# Mutating a minibinder against an archaeal UPF0033 domain-containing protein

Target sequence: MKESPHILDVRGEKCPIPIKLLRDCIKEVPENEIIHLLSDDLESKYDIPALLLRLKMPPAEIQSKEFGLLFIIVNRKV

Starting minibinder, 84 residues: GITRELLDAIDREMAKAEEEFSDEVGEDADAILDEARDEFYEVRREFGYDRDENFSEDERGFLEDLGYMYAYKAILKYRARAAQ

Modelled complex:
């Protein structure tokens, strides 16, 4: 069965908006599905890892892109 | 705005983050908590969380998560400054 990642585009937003939206996304996306978070806020490299640690989720894979940062998040608890 | 009970809960979450990383910060713990509180209060004011309102359970959880997050972020920034 093929699953597409859930896209959460928070470019143009700054804390706390990306955090609120990611928390909502985590509640809505089925367990074990992938979330792709797109951000252009420099604080995201601290904010997103901090939230995932708080929620006891695996660290995100972080990729540098022309638009900013892409966070690849597995929606599960460790 | 936020009730004293909720403010106390947020402070406890900030302290949990500091305690979890206490061996990294040692005697600078108070400064780290002050930095986290300053950032949290700025965010609270800027995005309208300074109102005197009854917050839902989800909103309380969000604010508590922010408290922990800001303390952890302050620790990371402190480490970056100390390494310079």
């Amino acid at each position: 069965m093929k699953e597409s990642p859930h896209i959460l585009d928070v470019r143009g937003e700054k804390c706390p908006i990306p955090i609120k939206l990611l928390r909502d996304c985590i509640k809505e996306v089925p367990e074990n599905e992938i979330i792709h978070l797109l951000s252009d806020d420099l604080e995201s490299k601290y904010d997103i890892p901090a939230l995932l640690l708080r929620l006891k989720m695996p660290p995100a894979e972080i990729q540098s892109k022309e638009f900013g940062l892409l966070f690849i998040i597995v929606n599960r608890k460790v | 705005g936020i009730t004293r009970e909720l403010l106390d809960a947020i402070d406890r979450e900030m302290a949990k983050a500091e305690e979890e990383f206490s061996d990294e910060v040692g005697e600078d713990a108070d400064a780290i908590l002050d930095e986290a509180r300053d950032e949290f209060y700025e965010v609270r004011r800027e995005f309208g969380y300074d109102r005197d309102e009854n917050f839902s359970e989800d909103e309380r959880g969000f604010l508590e998560d922010l408290g922990y997050m800001y303390a952890y972020k302050a620790i990371l920034k402190y480490r970056a400054r100390a390494a310079q």

The site on the target was mostly helical. It offered nonpolar surface at Cys15, Pro16, Ile19, Tyr46, Ala50 and Leu53, positive charge at Arg23, Lys27 and Arg54, and negative charge at Glu43 and Asp47. The binder met it chiefly with helix 3.

All structures and binding effects here were computed, not measured. Each mutant was built on the baseline, the best design so far, and mutated residues always belong to the binder.

## 1. D65P/Y72H/K73Y

In helix 3, Asp65 formed salt bridges with target Arg23 and Arg54, Tyr72 lay against Ala50 and Leu53, and Lys73 paired with Glu43 and Asp47. Predicted affinity worsened sharply, and the baseline stood. No reliable binding pose emerged. Proline may have distorted the helix, and two charges were also lost.

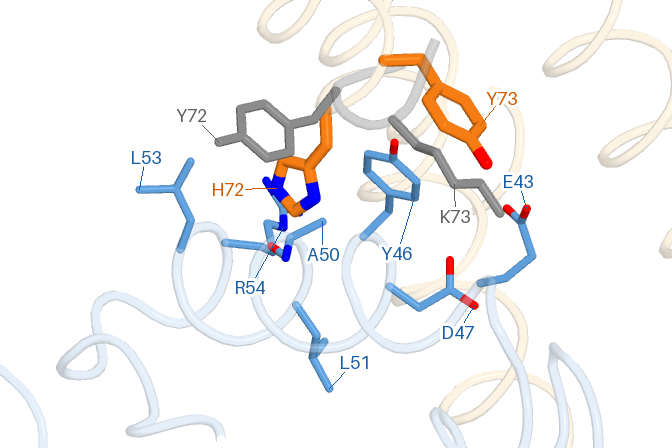
K73Y and Y72H overlaid on the earlier pose, with old side chains gray, new ones orange and target residues, including Glu43, Asp47 and Leu53, blue. Dashes in these pictures mark polar contacts in a single prediction; the text counts only contacts that most of the models share.

## 2. D65E/L66W/L76Y

Asp65 bridged the target arginines, Leu66 touched target Pro16 and Ile19, and Leu76 met target Tyr46. This mutant's modelled affinity sank far below the baseline. Its placement was uncertain, though tryptophan could plausibly have overfilled the space at 66.

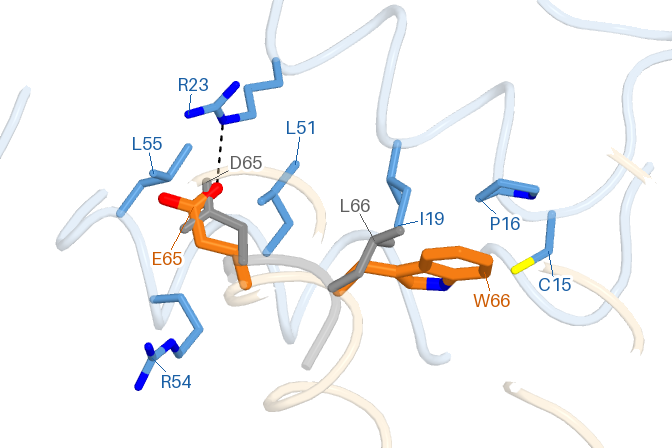
D65E and L66W with target Pro16, Ile19, Arg23 and Arg54.

## 3. D65K/L66F

These mutations again replaced the aspartate between the target arginines and the leucine on target Pro16 and Ile19. Computed affinity decreased greatly, with no dependable pose. Lysine probably faced repulsion from the arginines, although phenylalanine's bulk may also have mattered.

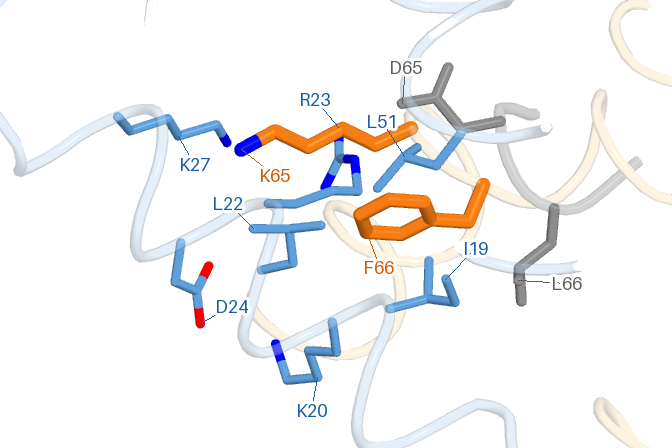
D65K and L66F overlaid on the earlier pose, near target Ile19, Lys20 and Arg23.

## 4. F47S

Phe47, in helix 2, covered target Cys15, Pro16 and Ile17. Predicted affinity was maintained, and the baseline was kept. Serine touched only Pro16, suggesting that the ring's wider reach contributed little.

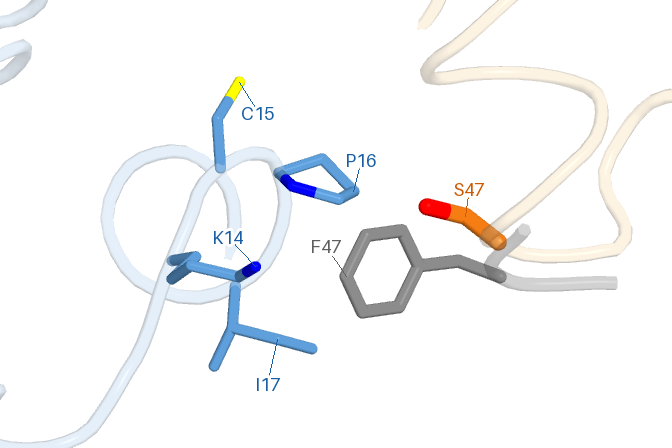
F47S beside target Cys15, Pro16 and Ile17.

## 5. F62L/K73N/L76F

Along helix 3, Phe62 rested on target Ile19, Lys20 and Arg23, Lys73 paired with Glu43 and Asp47, and Leu76 touched Tyr46. Expected affinity fell below the baseline. Leu62 no longer reached Ile19, Asn73 traded the salt bridges for a hydrogen bond to Asp47, and Phe76 stayed on Tyr46. Binder Phe21 also left target Leu53. These losses probably outweighed a new contact between binder Asp65 and target Leu51.

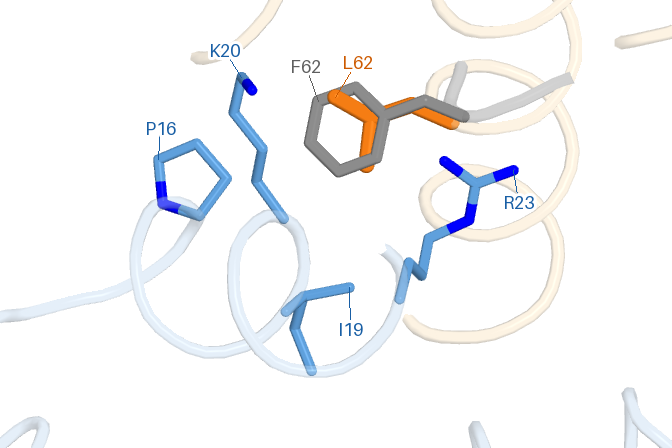
F62L with target Ile19, Lys20 and Arg23.

## 6. L33F

Leu33, in helix 2, had no lasting contact with the target. The mutant's predicted affinity increased, and it became the baseline. Phe33 also stayed off the interface, but binder Leu76 gained contacts with target Pro49 and Ala50. The larger side chain may have adjusted how the binder's helices sat together.

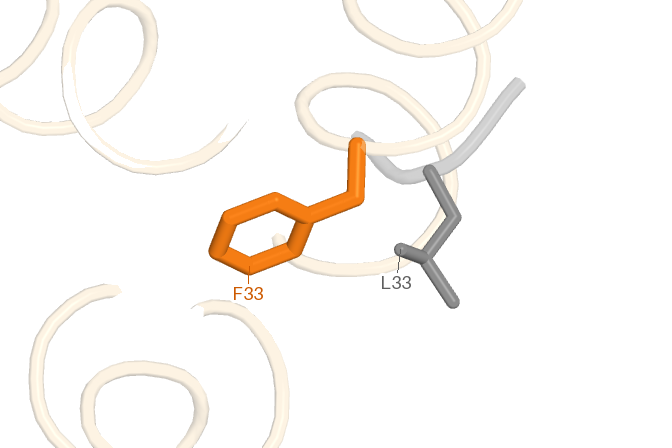
L33F, with no target residue near enough to draw.

## 7. D34E/Y72M

Asp34, in helix 2, had no steady partner on the target, while Tyr72 touched target Ala50 and Leu53. Computed affinity improved, and both mutations were carried forward. Glu34 remained off the interface, and Met72 kept the same partners. Flexible methionine may have fitted this nonpolar patch better, but neither mutation was tested alone.

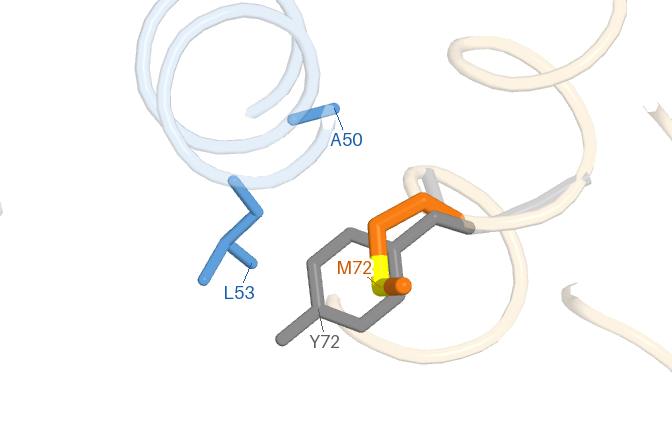
Y72M against target Ala50 and Leu53.

## 8. F21L/F47Y/D50E

By now Phe47 touched only target Pro16, and neither Phe21 in helix 1 nor Asp50 in a loop made persistent contact. Modelled affinity dropped below the baseline. Tyr47 reached Ile17 as well as Pro16, while the other two stayed uninvolved, so the contacts did not explain the decline.

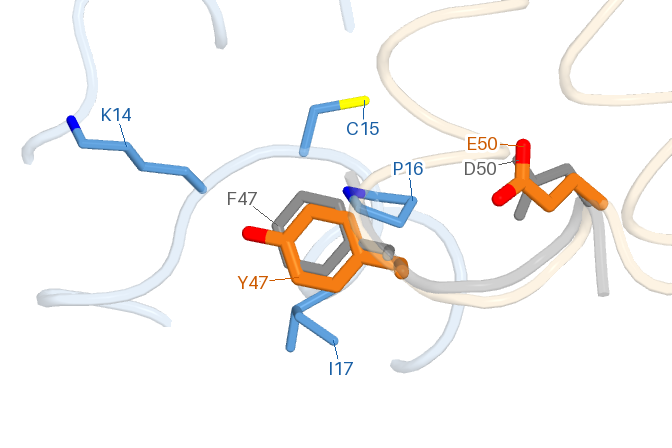
F47Y and D50E with target Cys15, Pro16 and Ile17.

## 9. M69Y

Met69, midway along helix 3, nestled among target Ile19, Asp47, Ala50 and Leu51. Predicted affinity decreased steeply, and the mutant could not be placed reliably. A rigid ring probably could not fit where the slender methionine had.

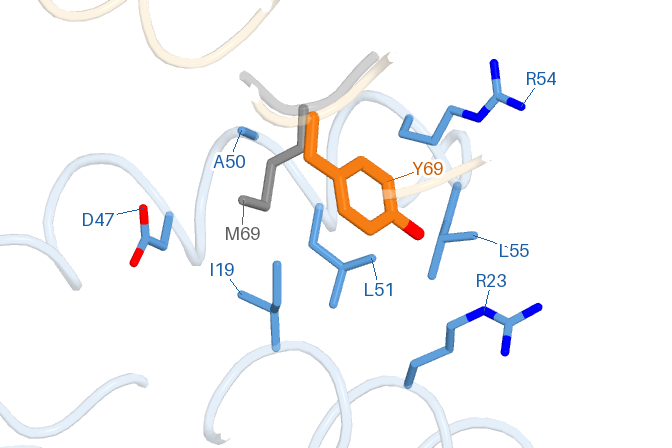
M69Y among target Ile19, Asp47, Ala50 and Leu51.

## 10. Y68A/M72I

Tyr68, in helix 3, leaned on target Arg54, and Met72 on Ala50 and Leu53. Predicted affinity held about level, so neither mutation was adopted. Ala68 still touched Arg54, and Ile72 added Arg54 to that position's partners. The ring at 68 seemed dispensable in this combination.

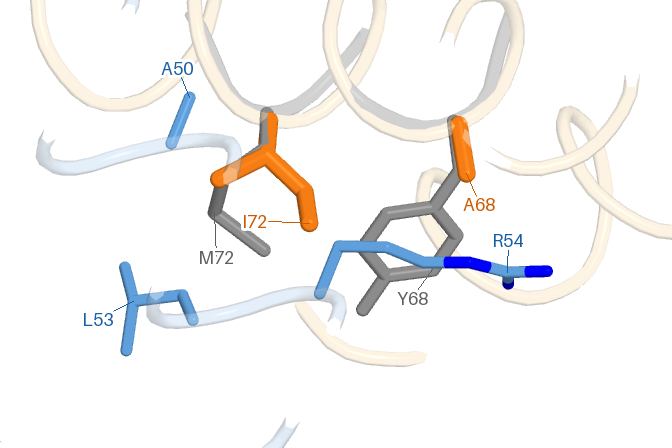
M72I and Y68A with target Ala50, Leu53 and Arg54.

## 11. Y49E/L66V/K77L

The loop residue Tyr49 grazed target Pro16, Leu66 sat on Pro16 and Ile19, and Lys77 in helix 3 paired with Glu43 and touched Tyr46. Computed affinity sank far below the baseline. Glu49 lost contact, Val66 only brushed Ile19, and Leu77 kept Tyr46 without the salt bridge. Thinner packing and the missing charge were both plausible causes, even though binder Phe62 now reached Pro16.

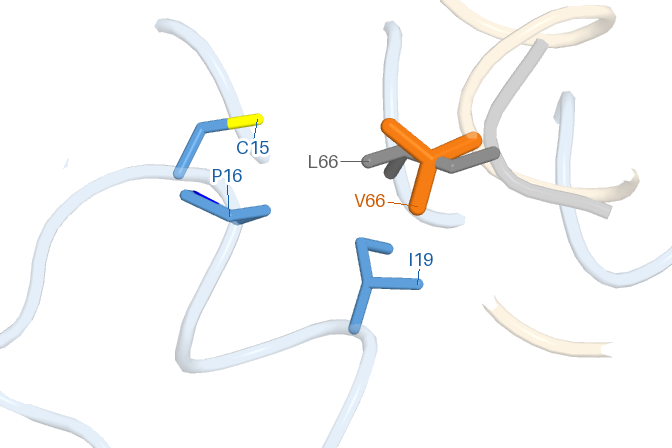
L66V near target Cys15, Pro16 and Ile19.

## 12. M69Y/L76W

Met69 lay among target Ile19, Asp47, Ala50 and Leu51, and Leu76 against Pro49 and Ala50. Expected affinity decreased greatly, leaving no trustworthy pose. M69Y had done likewise alone, so little could be learned about Trp76.

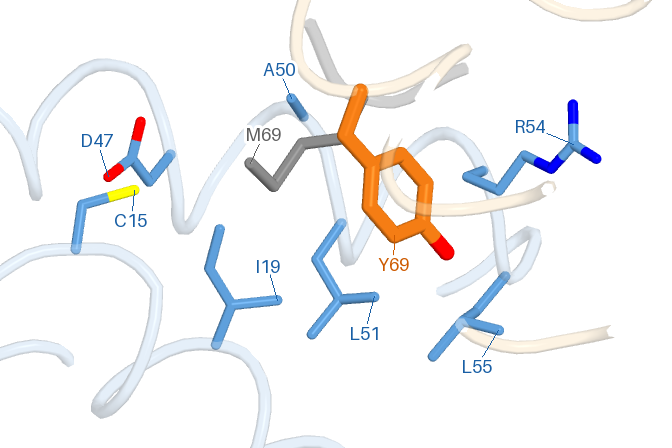
M69Y with target Ile19, Asp47, Ala50 and Leu51.

## 13. E13I/E42R/V43M

Glu13, in helix 1, formed a salt bridge with target Arg54. In helix 2, Glu42 had no stable contact and Val43 touched target Pro16. Predicted affinity improved, and all three mutations entered the baseline.

Ile13 lay against Arg54 without the charge pairing, Arg42 stayed off the interface, and Met43 kept Pro16. Binder Tyr68 gained target Leu53, binder Met69 lost target Leu51, and binder Lys16 no longer sat near the similarly charged Arg54. Better packing or less repulsion may have helped, but no single mutation could be credited.

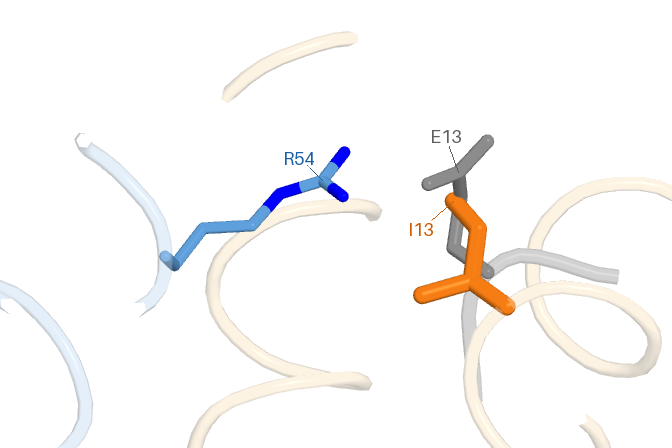
E13I beside target Arg54.

## 14. M72I

Met72 still rested on target Ala50 and Leu53. This mutant's modelled affinity fell far below the baseline. Ile72 kept both and added Arg54, but binder Ile13 lost Arg54 and binder Tyr68 lost Leu53. Isoleucine branches close to the backbone and may have crowded its neighbours, a problem that the small Ala68 could have eased in mutant 10.

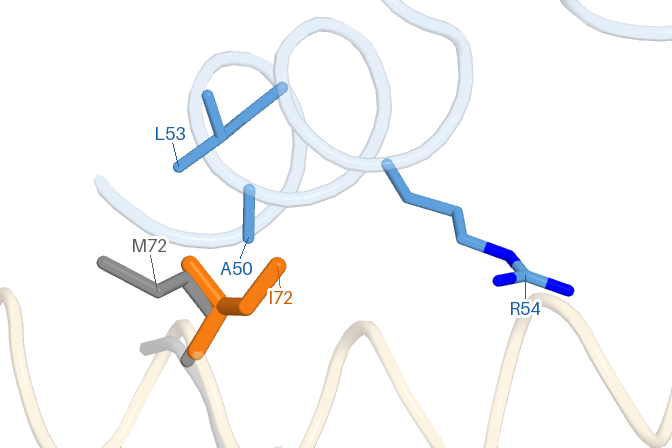
M72I with target Ala50, Leu53 and Arg54.

## 15. M69R

Met69 now contacted target Ile19, Asp47 and Ala50. Computed affinity decreased sharply, and no convincing pose was found. Despite nearby Asp47, this largely nonpolar space apparently suited a long, charged side chain no better than it had tyrosine.

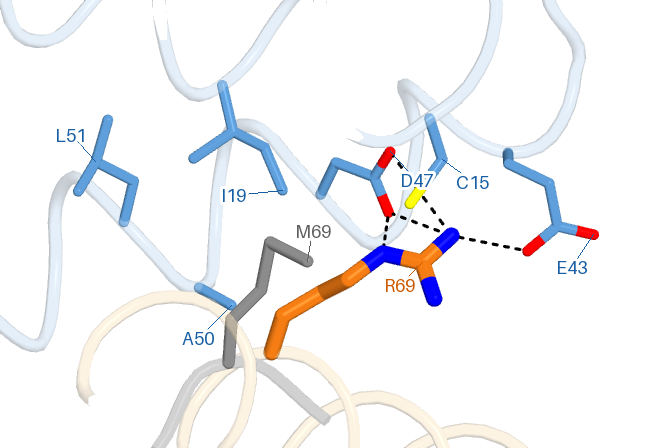
M69R among target Ile19, Glu43, Asp47 and Ala50.

## 16. Y68A/M72I

This pair returned on the newer baseline, where Tyr68 touched target Leu53 and Arg54, and Met72 touched Ala50 and Leu53. Predicted affinity worsened, and the baseline stood. Ala68 kept only Arg54, which Ile72 also reached. The decline was smaller than with M72I alone, consistent with alanine relieving crowding. Unlike in mutant 10, however, Tyr68 had a Leu53 contact to lose.

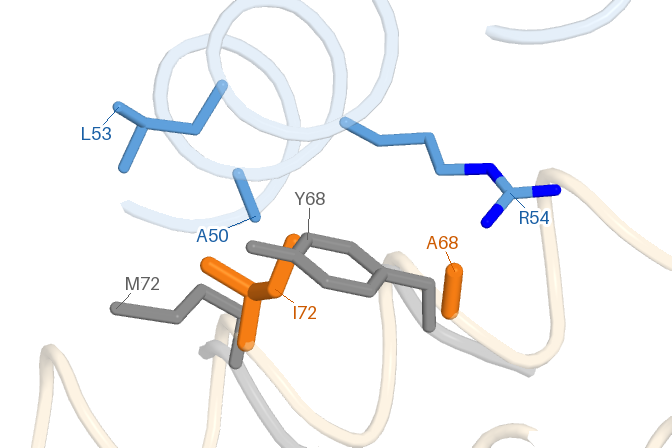
M72I and Y68A beside target Ala50, Leu53 and Arg54.

## The best design and what the target favored

Mutant 13 was the best overall, carrying L33F/D34E/Y72M from earlier baselines plus E13I/E42R/V43M. It was predicted to bind far better than the starting design, and its modelled interface was a confident one.

Final sequence: GITRELLDAIDRIMAKAEEEFSDEVGEDADAIFEEARDEFYRMRREFGYDRDENFSEDERGFLEDLGYMYAMKAILKYRARAAQ

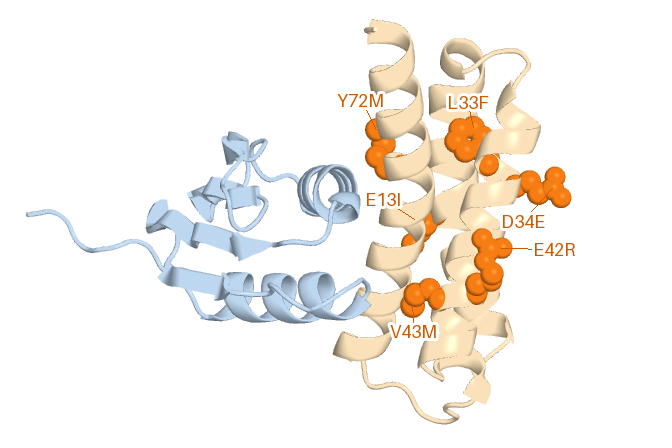
The final complex, with the target pale blue, the binder pale orange and side chains that differ from the start as orange spheres.

The predictions favored a nonpolar stripe along binder helix 3: Phe62 and Leu66 over target Ile19, Met69 between Ile19 and Ala50, Tyr68 and Met72 on Leu53, and Leu76 on Pro49 and Ala50. Complementary charges framed it, with binder Asp58 and Asp65 facing the target's basic residues, and binder Lys73 and Lys77 its acidic patch. Nonpolar side chains at 13 and 43 accompanied a gain, and Phe33 helped from outside the interface, while position 47 tolerated serine.

The predictions most clearly disfavored tyrosine or arginine at 69, and isoleucine at 72 beside Tyr68. They also argued against replacing Asp65, resizing Leu66 or removing the charge at 73 or 77, although those changes were only tried alongside others.